The starting design was a 74-residue minibinder that set its β-strands against a mitochondrial rRNA methyltransferase 2 from Neoptera, or possibly a single domain of that protein.

Target sequence: MLTKPNLRCFSTCRTLFKETPTNLKGRKKSSQEWLTRQLKDPYVEKSRLENYRSRSAFKLIEIDDKFKFLRPGNIIIDCGASPGGWTQVAAQRCNADGKDTNSDIGTVVGIDLIRIHPIPGTILLSPMDFTKVSTQEKIQQCLNGKPVDVLMSDMAPNATGVAVLDHERIIDLVVQALRFALQVSRPGGSFLAKIWNGAQMQNLMNELERFYQTVHIVKPPASRKDSAEIYFYCQGFKGLKARPSQ

Starting design: MKYEYLFDISATSLDGSSVATMALYQSKDGKYRVKRVSDDPDNRYIFNRLGKRFKLELDDDGNTISIEELKRKQ

Predicted structure:
């Protein structure tokens, strides 16, 4: 059988604190002051931001405050979820952690190439590549046949600094997210995607309008004014009915 | 019976103080089992699946002792 780890066999390790307090006055005290300073500054800033893992959480908050598409009981897919700011907002607003006992319990599935630390009430597929068929099959397994109310993508490639190339690369990611959304979305459902502004915006908007009743271009206040970052928010998925020859 | 791995889920400690990653398994007749895969010291958790809430009790190695569905109040 596999090796058994030595699971915390020193029940007396905690009694070493009597040496630690006296040592903290010397070099360990300098290390503790440095560590406290580092923890204090980032922790205070995170407390001011309602303890979200990323400032991008406020972008989703602002978009949802305007369009109100994250609701209790919703089934939500978060593509490009690391470190989890959007996932936290979605989980709170759809009641994925079940804190509101008077509302339906939602579902949030987050996917990223980068590992995401646990978030209450969520399913985190990380590290996984959303663009692989096997990942998309796993997402559908998580859903267990239930249609998706919201698919959202904050995915981005590593920026090269060449605006045309960066635009084309993020558009490819959005198109892959859209293709999956068409397969799994509930009629009436929403799609949200980050892009970088560029030449293919109108073409993408035309494609989105084929599948959604309303398409909005959104620049949330939390986005930096000088960035190319912009969002498509799409509402009213038309469904995949018998298509006459599209 | 035989349990097959599905995916990992996040479970919250019963007192709400921590969150742990659990490997979720399911049998053919729909019963769940979990294995704690994060280094969390608690042995009682809540997890949600498909709109339902479950109370977990785990042994010290993170293996399932029991899973109980928590019914909604009337």

All structures and changes in binding described here came from computation, and none was measured.

The binder's first strand met a target strand, with binder Ser10 pairing backbone to backbone with target Thr122. Binder Phe7 lay against the target's Ile123 and the helix bearing Lys138, Gln141 and Cys142, while binder Val19 covered target Pro118 and Pro120. Binder residues 48 to 53 reached the target loops around Ala96, Ile105 and Asn144, and binder Arg72 formed a salt bridge with target Asp104.

## Design 1: positions 20 and 48

Ala20→Val/Asn48→Thr was predicted to bind far better and became the working design. On the binder's fourth strand, Thr48 kept asparagine's hydrogen bond to the backbone of target Ala96 and its contact with Ile105, and added packing against Asp97. On the second strand, residue 20 only grazed target Pro118 before and after, though its neighbour Val19 gained contact with target Ile119. Both new residues are β-branched and may have steadied their strands, but the gain could not be assigned to either alone.

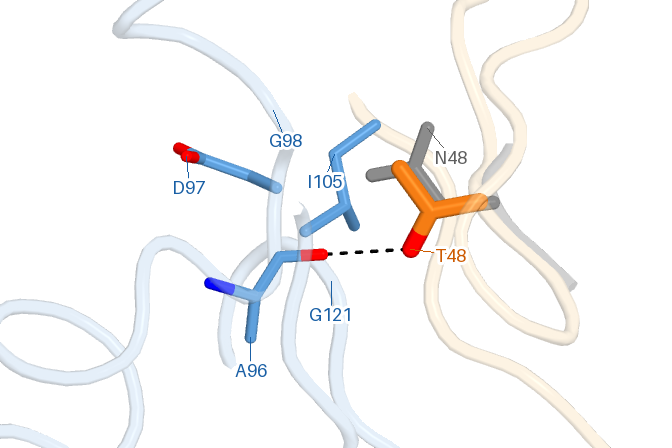
Asn48→Thr near target Ala96, Asp97 and Ile105, with the old side chain gray, the new one orange and target residues blue. Each close-up shows one of several predicted models, with close polar atoms joined by dashes; the text follows the consensus of the predictions, so the two can differ.

## Design 2: positions 19 and 72

Val19→Leu/Arg72→His left predicted affinity about the same and was set aside. The binder moved, and Leu19 lost target Ile119 but paired with the backbone of target Glu45. His72 gave up arginine's salt bridge to target Asp104, instead lying against Gly98, Thr101 and Ile105 and hydrogen-bonding to the Ser103 backbone. The gains and losses may have cancelled.

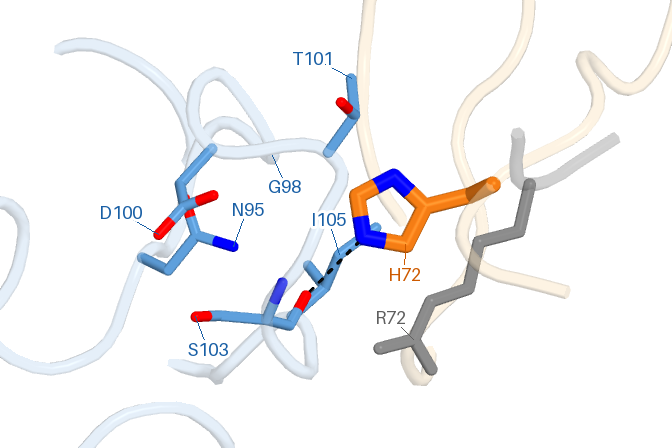
Arg72→His near target Gly98, Thr101, Ser103 and Ile105, with the old binder overlaid on the new pose.

## Design 3: positions 7 and 52

With Phe7→Leu/Lys52→Tyr, the binder was predicted to bind much as before, and neither mutation was kept. Leu7 held target Ile123 and Cys142 but lacked the ring's contact with Gln141, while binder Leu50 picked up target Leu143. Residue 52, on the fifth strand, merely brushed target Ile105 in either form. An aliphatic side chain seemed able to do most of the work of Phe7.

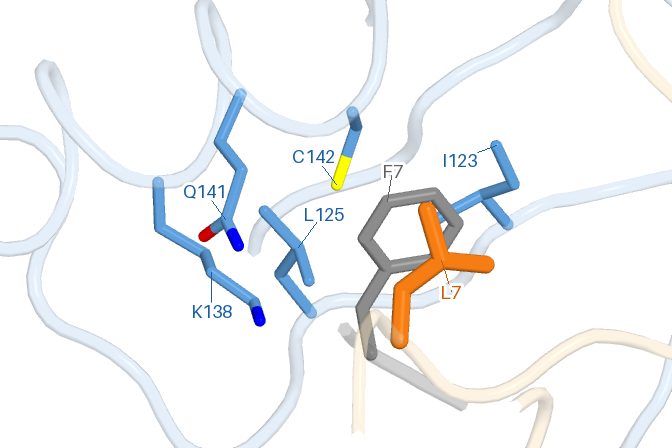
Phe7→Leu beside target Ile123, Gln141 and Cys142.

## Design 4: positions 27 and 54

Ser27→Asn/Phe54→Tyr was expected to enhance affinity, and both mutations entered the working design. These positions, on the binder's second and fifth strands, made no consistent contact with the target before or after. The contacts therefore did not explain the gain, although an effect on the binder's own fold was possible.

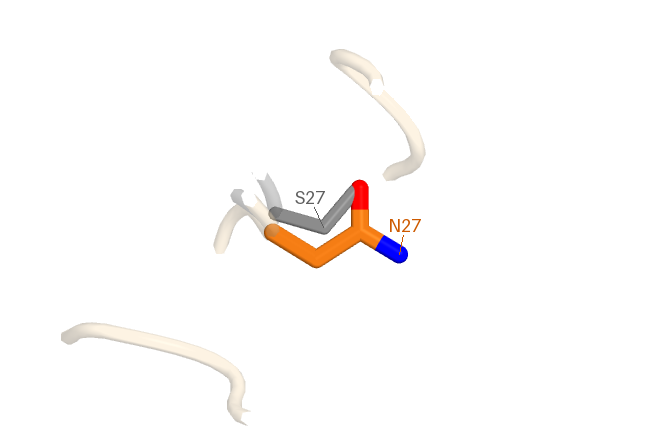
Ser27→Asn, with no target residue near enough to be drawn.

## Design 5: positions 6 and 51

Leu6→His/Gly51→Val was predicted to bind far worse and was dropped. Binder Leu6 had made a backbone hydrogen bond to target Lys138, and Gly51 had sat in a binder loop just within reach of target Ile105. The variant could not be placed reliably, so there were no new contacts to read. Loop glycines often adopt backbone angles that valine tolerates poorly, but histidine in the first strand could also have been responsible.

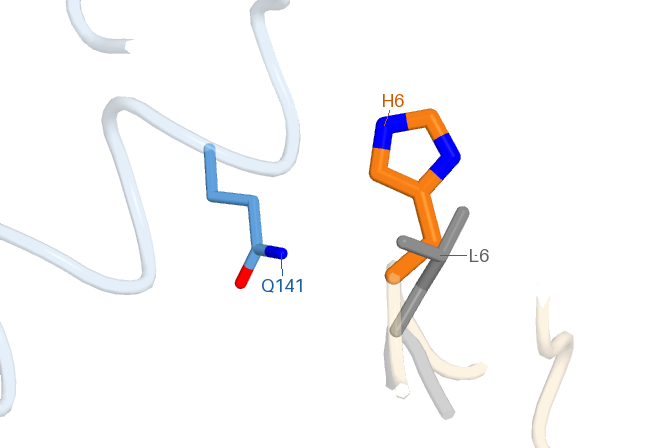
Leu6→His near target Gln141, with the variant overlaid on the earlier design's pose.

## Design 6: position 19

Val19→Ala made little difference to predicted binding, so valine stayed. Alanine still reached target Pro118, Ile119 and Pro120. As the binder resettled, its Ala19 and Thr21 formed backbone hydrogen bonds with target Ser47 and Glu45, respectively. A methyl group appeared sufficient for this proline-rich loop, though the new bonds may have offset some loss.

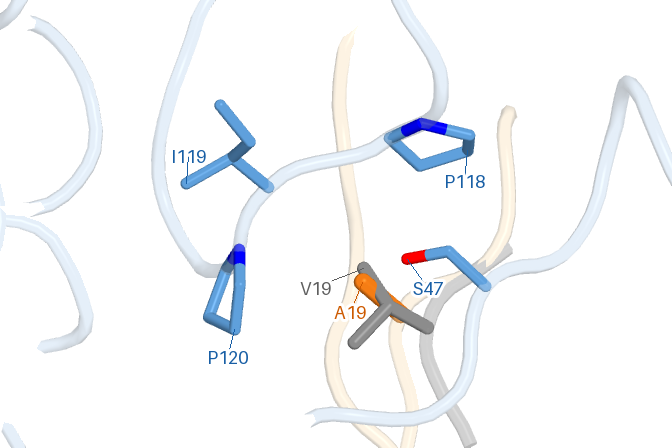
Val19→Ala near target Ser47, Pro118, Ile119 and Pro120, with the old binder overlaid on the new pose.

## Design 7: position 10

Ser10→Trp was expected to reduce affinity sharply and was rejected. Serine had hydrogen-bonded to the backbone of target Ile119 and Thr122, while its own backbone paired with Gly121 and Thr122. Tryptophan lay against target Pro118 and Leu124 but made none of these bonds. The binder was displaced, with Phe7 losing target Gln141 and Val19 losing target Pro118 and Ile119. The bulky indole probably held apart two backbones that a small hydroxyl had helped to join.

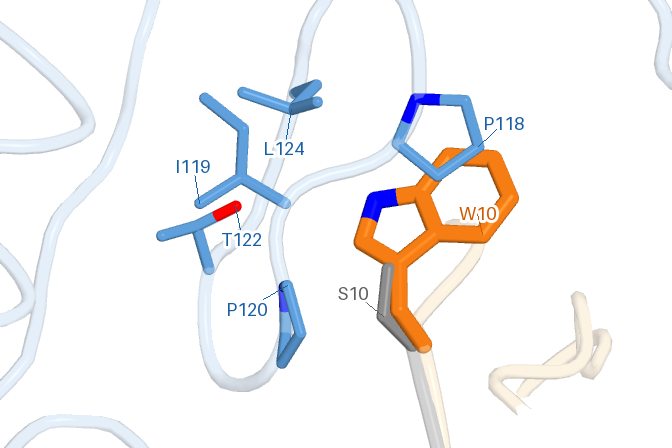
Ser10→Trp near target Pro118, Ile119, Thr122 and Leu124, with the old binder overlaid on the new pose.

## Design 8: positions 8 and 19

The binder carrying Asp8→Leu/Val19→Trp was predicted to bind worse and went no further. Residue 8, on the first strand, stayed at the fringe of target Ile123. Trp19 retained target Pro118 and Pro120 but lost Ile119. In the altered pose, binder Ser10 also lost its hydrogen bond to target Ile119, and binder Phe7 left target Gln141. Crowding by tryptophan was a plausible cause, though Leu8 may have contributed.

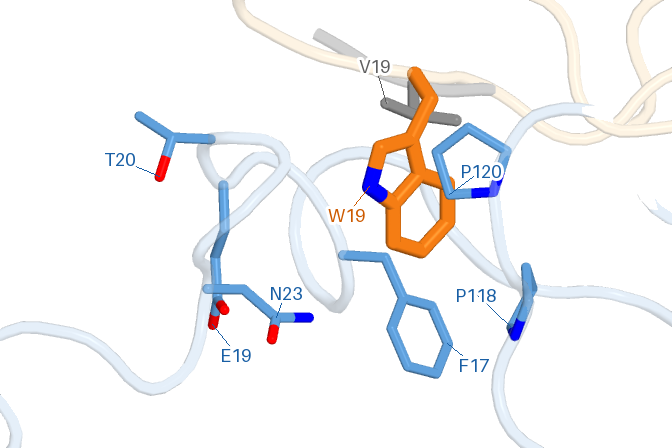
Val19→Trp near target Phe17, Asn23, Pro118 and Pro120, with the old binder overlaid on the new pose.

## Design 9: position 49

Arg49→Leu was predicted to bind better and was carried into the working design. Arginine, on the binder's fourth strand, had rested against target Cys142 and hydrogen-bonded to its backbone, whereas leucine only skimmed target Ile123. The binder repositioned, however, so that Thr48 gained a hydrogen bond to the backbone of target Gly121 and Leu50 reached target Leu143, while Ser10 lost its packing against target Pro118. The benefit seemed to lie in how the neighbours settled once the long, charged side chain was gone.

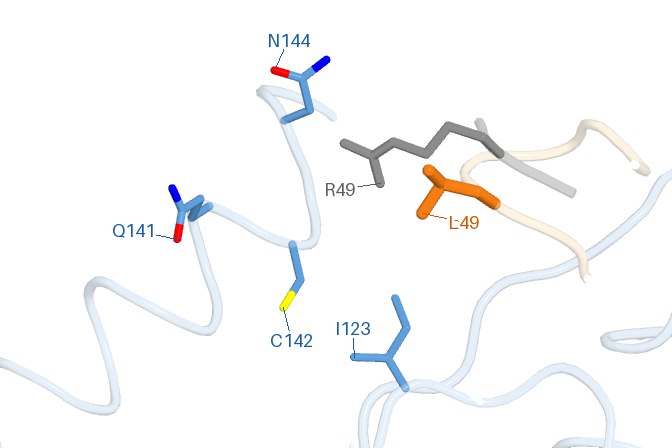
Arg49→Leu near target Ile123, Gln141, Cys142 and Asn144.

## Design 10: positions 7 and 34

No clear change in affinity was expected from Phe7→Val/Val34→Leu, which was not retained. Val7 kept target Ile123 and Cys142 and exchanged Gln141 for Leu125, while residue 34, on the binder's third strand, remained outside the interface. The binder moved, its Tyr3 meeting target Asn23 and Leu24, but its Lys2 came near the like-charged target Lys25. Binder Thr48 and Leu50 also lost target Gly121 and Asn144, respectively, perhaps balancing the gains.

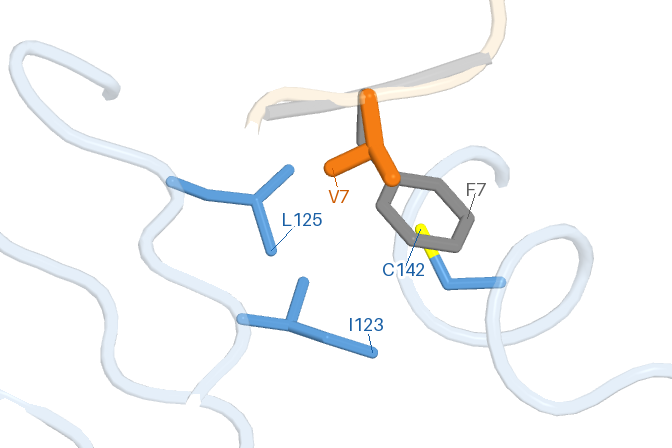
Phe7→Val beside target Ile123, Leu125 and Cys142, with the old binder overlaid on the new pose.

## Design 11: position 51

Gly51→Ser was predicted to bind about equally well, and glycine remained. Where glycine had lightly touched target Ile105 and Thr107, serine hydrogen-bonded to the Ile105 backbone, but the accompanying movement separated binder Leu50 from target Leu143. The loop apparently had room for a small polar side chain, without net benefit.

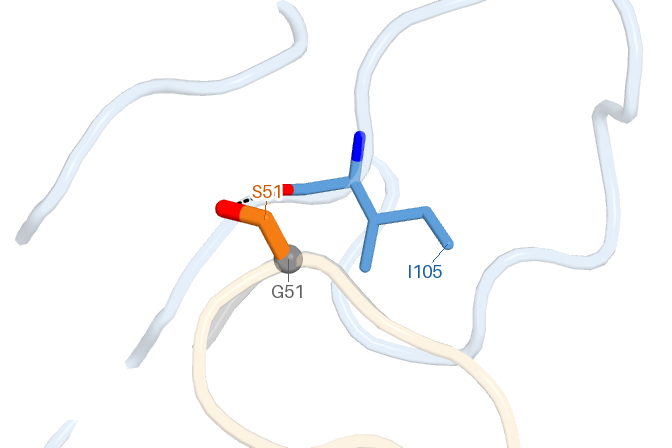
Gly51→Ser beside target Ile105, with the old binder overlaid on the new pose.

## Design 12: positions 7 and 53

Phe7→Met/Arg53→Val was expected to reduce affinity and was discarded. Met7 kept target Ile123 and Cys142 but lost Gln141. On the binder's fifth strand, Arg53 had stretched across target Gly98 and Ile105, whereas valine scarcely reached Ile105. Binder Thr48 and Leu50 lost contacts too, although Leu6 and Arg72 gained some. Since other hydrophobic residues had been tolerated at position 7, shortening residue 53 was the likelier cause, but it was not tested alone.

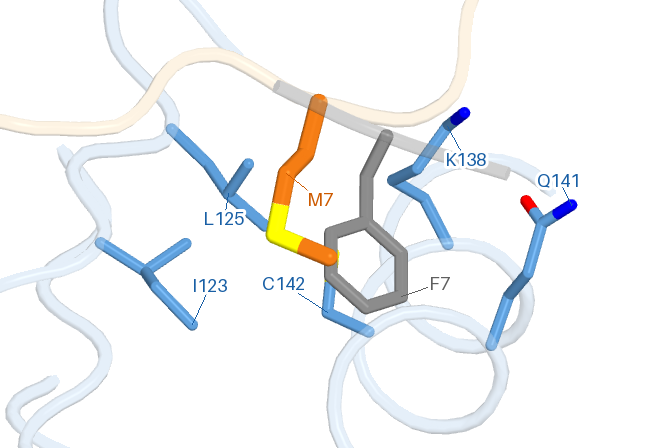
Phe7→Met beside target Ile123, Gln141 and Cys142.

## Design 13: position 19

On its own, Val19→Leu was predicted to bind worse, so the working design kept valine. Leucine covered the same target residues, Pro118 to Pro120, but the binder moved and its Phe7 lost target Gln141. The longer side chain may have nudged the binder out of place. The same mutation had carried no apparent cost in design 2, but there it came with His72 and an earlier background.

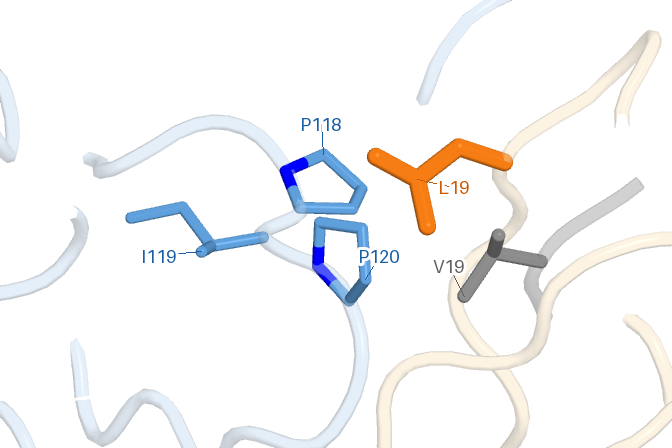
Val19→Leu against target Pro118, Ile119 and Pro120.

## Design 14: position 48

Predicted affinity was essentially unchanged by Thr48→Ser, and threonine was retained. Serine preserved the hydrogen bond to the backbone of target Ala96 but lost the one to Gly121, along with packing against Asp97 and Ile105. In the adjusted pose, binder Ser17 and Val19 paired with the backbone of target Ser47 and Glu45, which may have compensated.

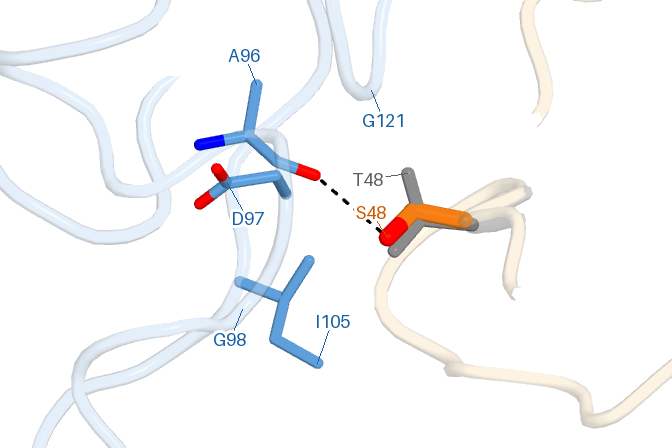
Thr48→Ser near target Ala96, Asp97, Ile105 and Gly121, with the old binder overlaid on the new pose.

## Design 15: position 25

Tyr25→Thr was expected neither to enhance nor to reduce affinity appreciably, and was not adopted. Neither side chain at this second-strand position engaged the target consistently. The binder sat differently, but with no evident gain or loss of contacts elsewhere.

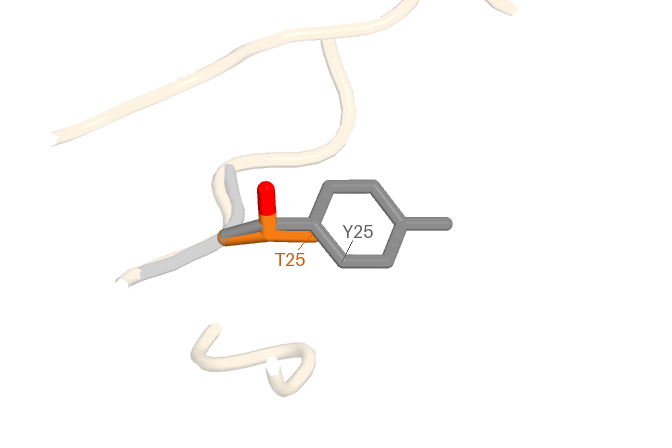
Tyr25→Thr, with the old binder overlaid on the new pose and no target residue near enough to be drawn.

## Design 16: positions 23 and 38

Ala23→Arg/Ser38→Leu was predicted to bind about as well as the working design, which stayed unchanged. Binder residue 23, on the second strand, and residue 38, in a loop, formed no lasting target contact in either version. Elsewhere, binder Arg72 gained packing against target Asp104 and binder Phe7 lost target Gln141, an apparently even trade.

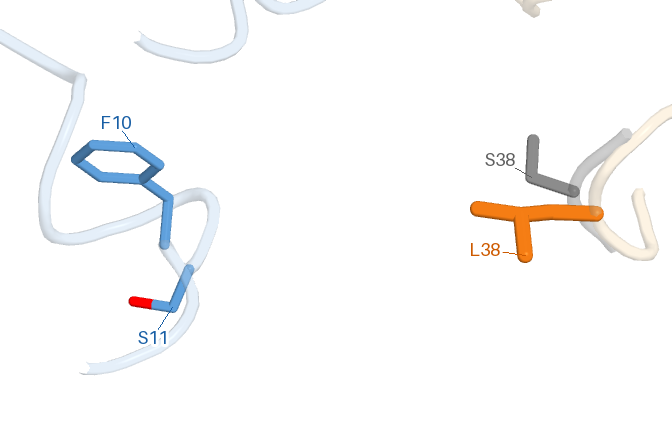
Ser38→Leu with target Phe10 and Ser11.

## What the target wants from a binder

The best overall was design 9, carrying Ala20→Val/Ser27→Asn/Asn48→Thr/Arg49→Leu/Phe54→Tyr. It was predicted to bind far better than the start, and its interface was modelled with confidence.

Final design: MKYEYLFDISATSLDGSSVVTMALYQNKDGKYRVKRVSDDPDNRYIFTLLGKRYKLELDDDGNTISIEELKRKQ

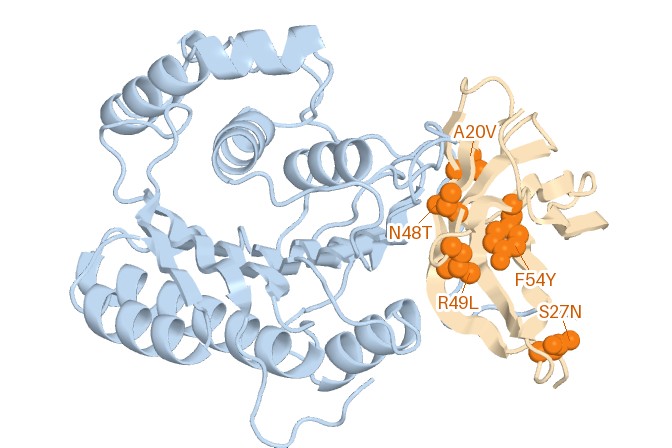
The final complex, with the target pale blue, the binder pale orange and side chains that differ from the start as orange spheres.

The predictions favored a binder that hydrogen-bonded to the target's exposed backbone through small hydroxyl side chains. Binder Ser10 did this at target Ile119 and Thr122, and binder Thr48 at target Ala96 and Gly121, with serine an acceptable substitute at 48. The backbone of binder Leu6 added a bond to target Lys138.

Around these bonds, the predictions favored well-fitted hydrophobic packing. Binder position 7 accepted phenylalanine, leucine or valine against target Ile123 and Cys142, while position 19 suited a compact valine or alanine against target Pro118 to Pro120. Binder Leu50 covered target Leu143, Asn144 and Lys146, and leucine was preferred to arginine beside it at 49. Glycine or serine suited binder position 51, and the long Arg53 spanned target Gly98 and Ile105.

The clearest thing to avoid was bulk at binder position 10, followed by side chains larger than valine at 19. Histidine at 6, valine at 51 and valine at 53 were also suspect, though each was seen only alongside another mutation.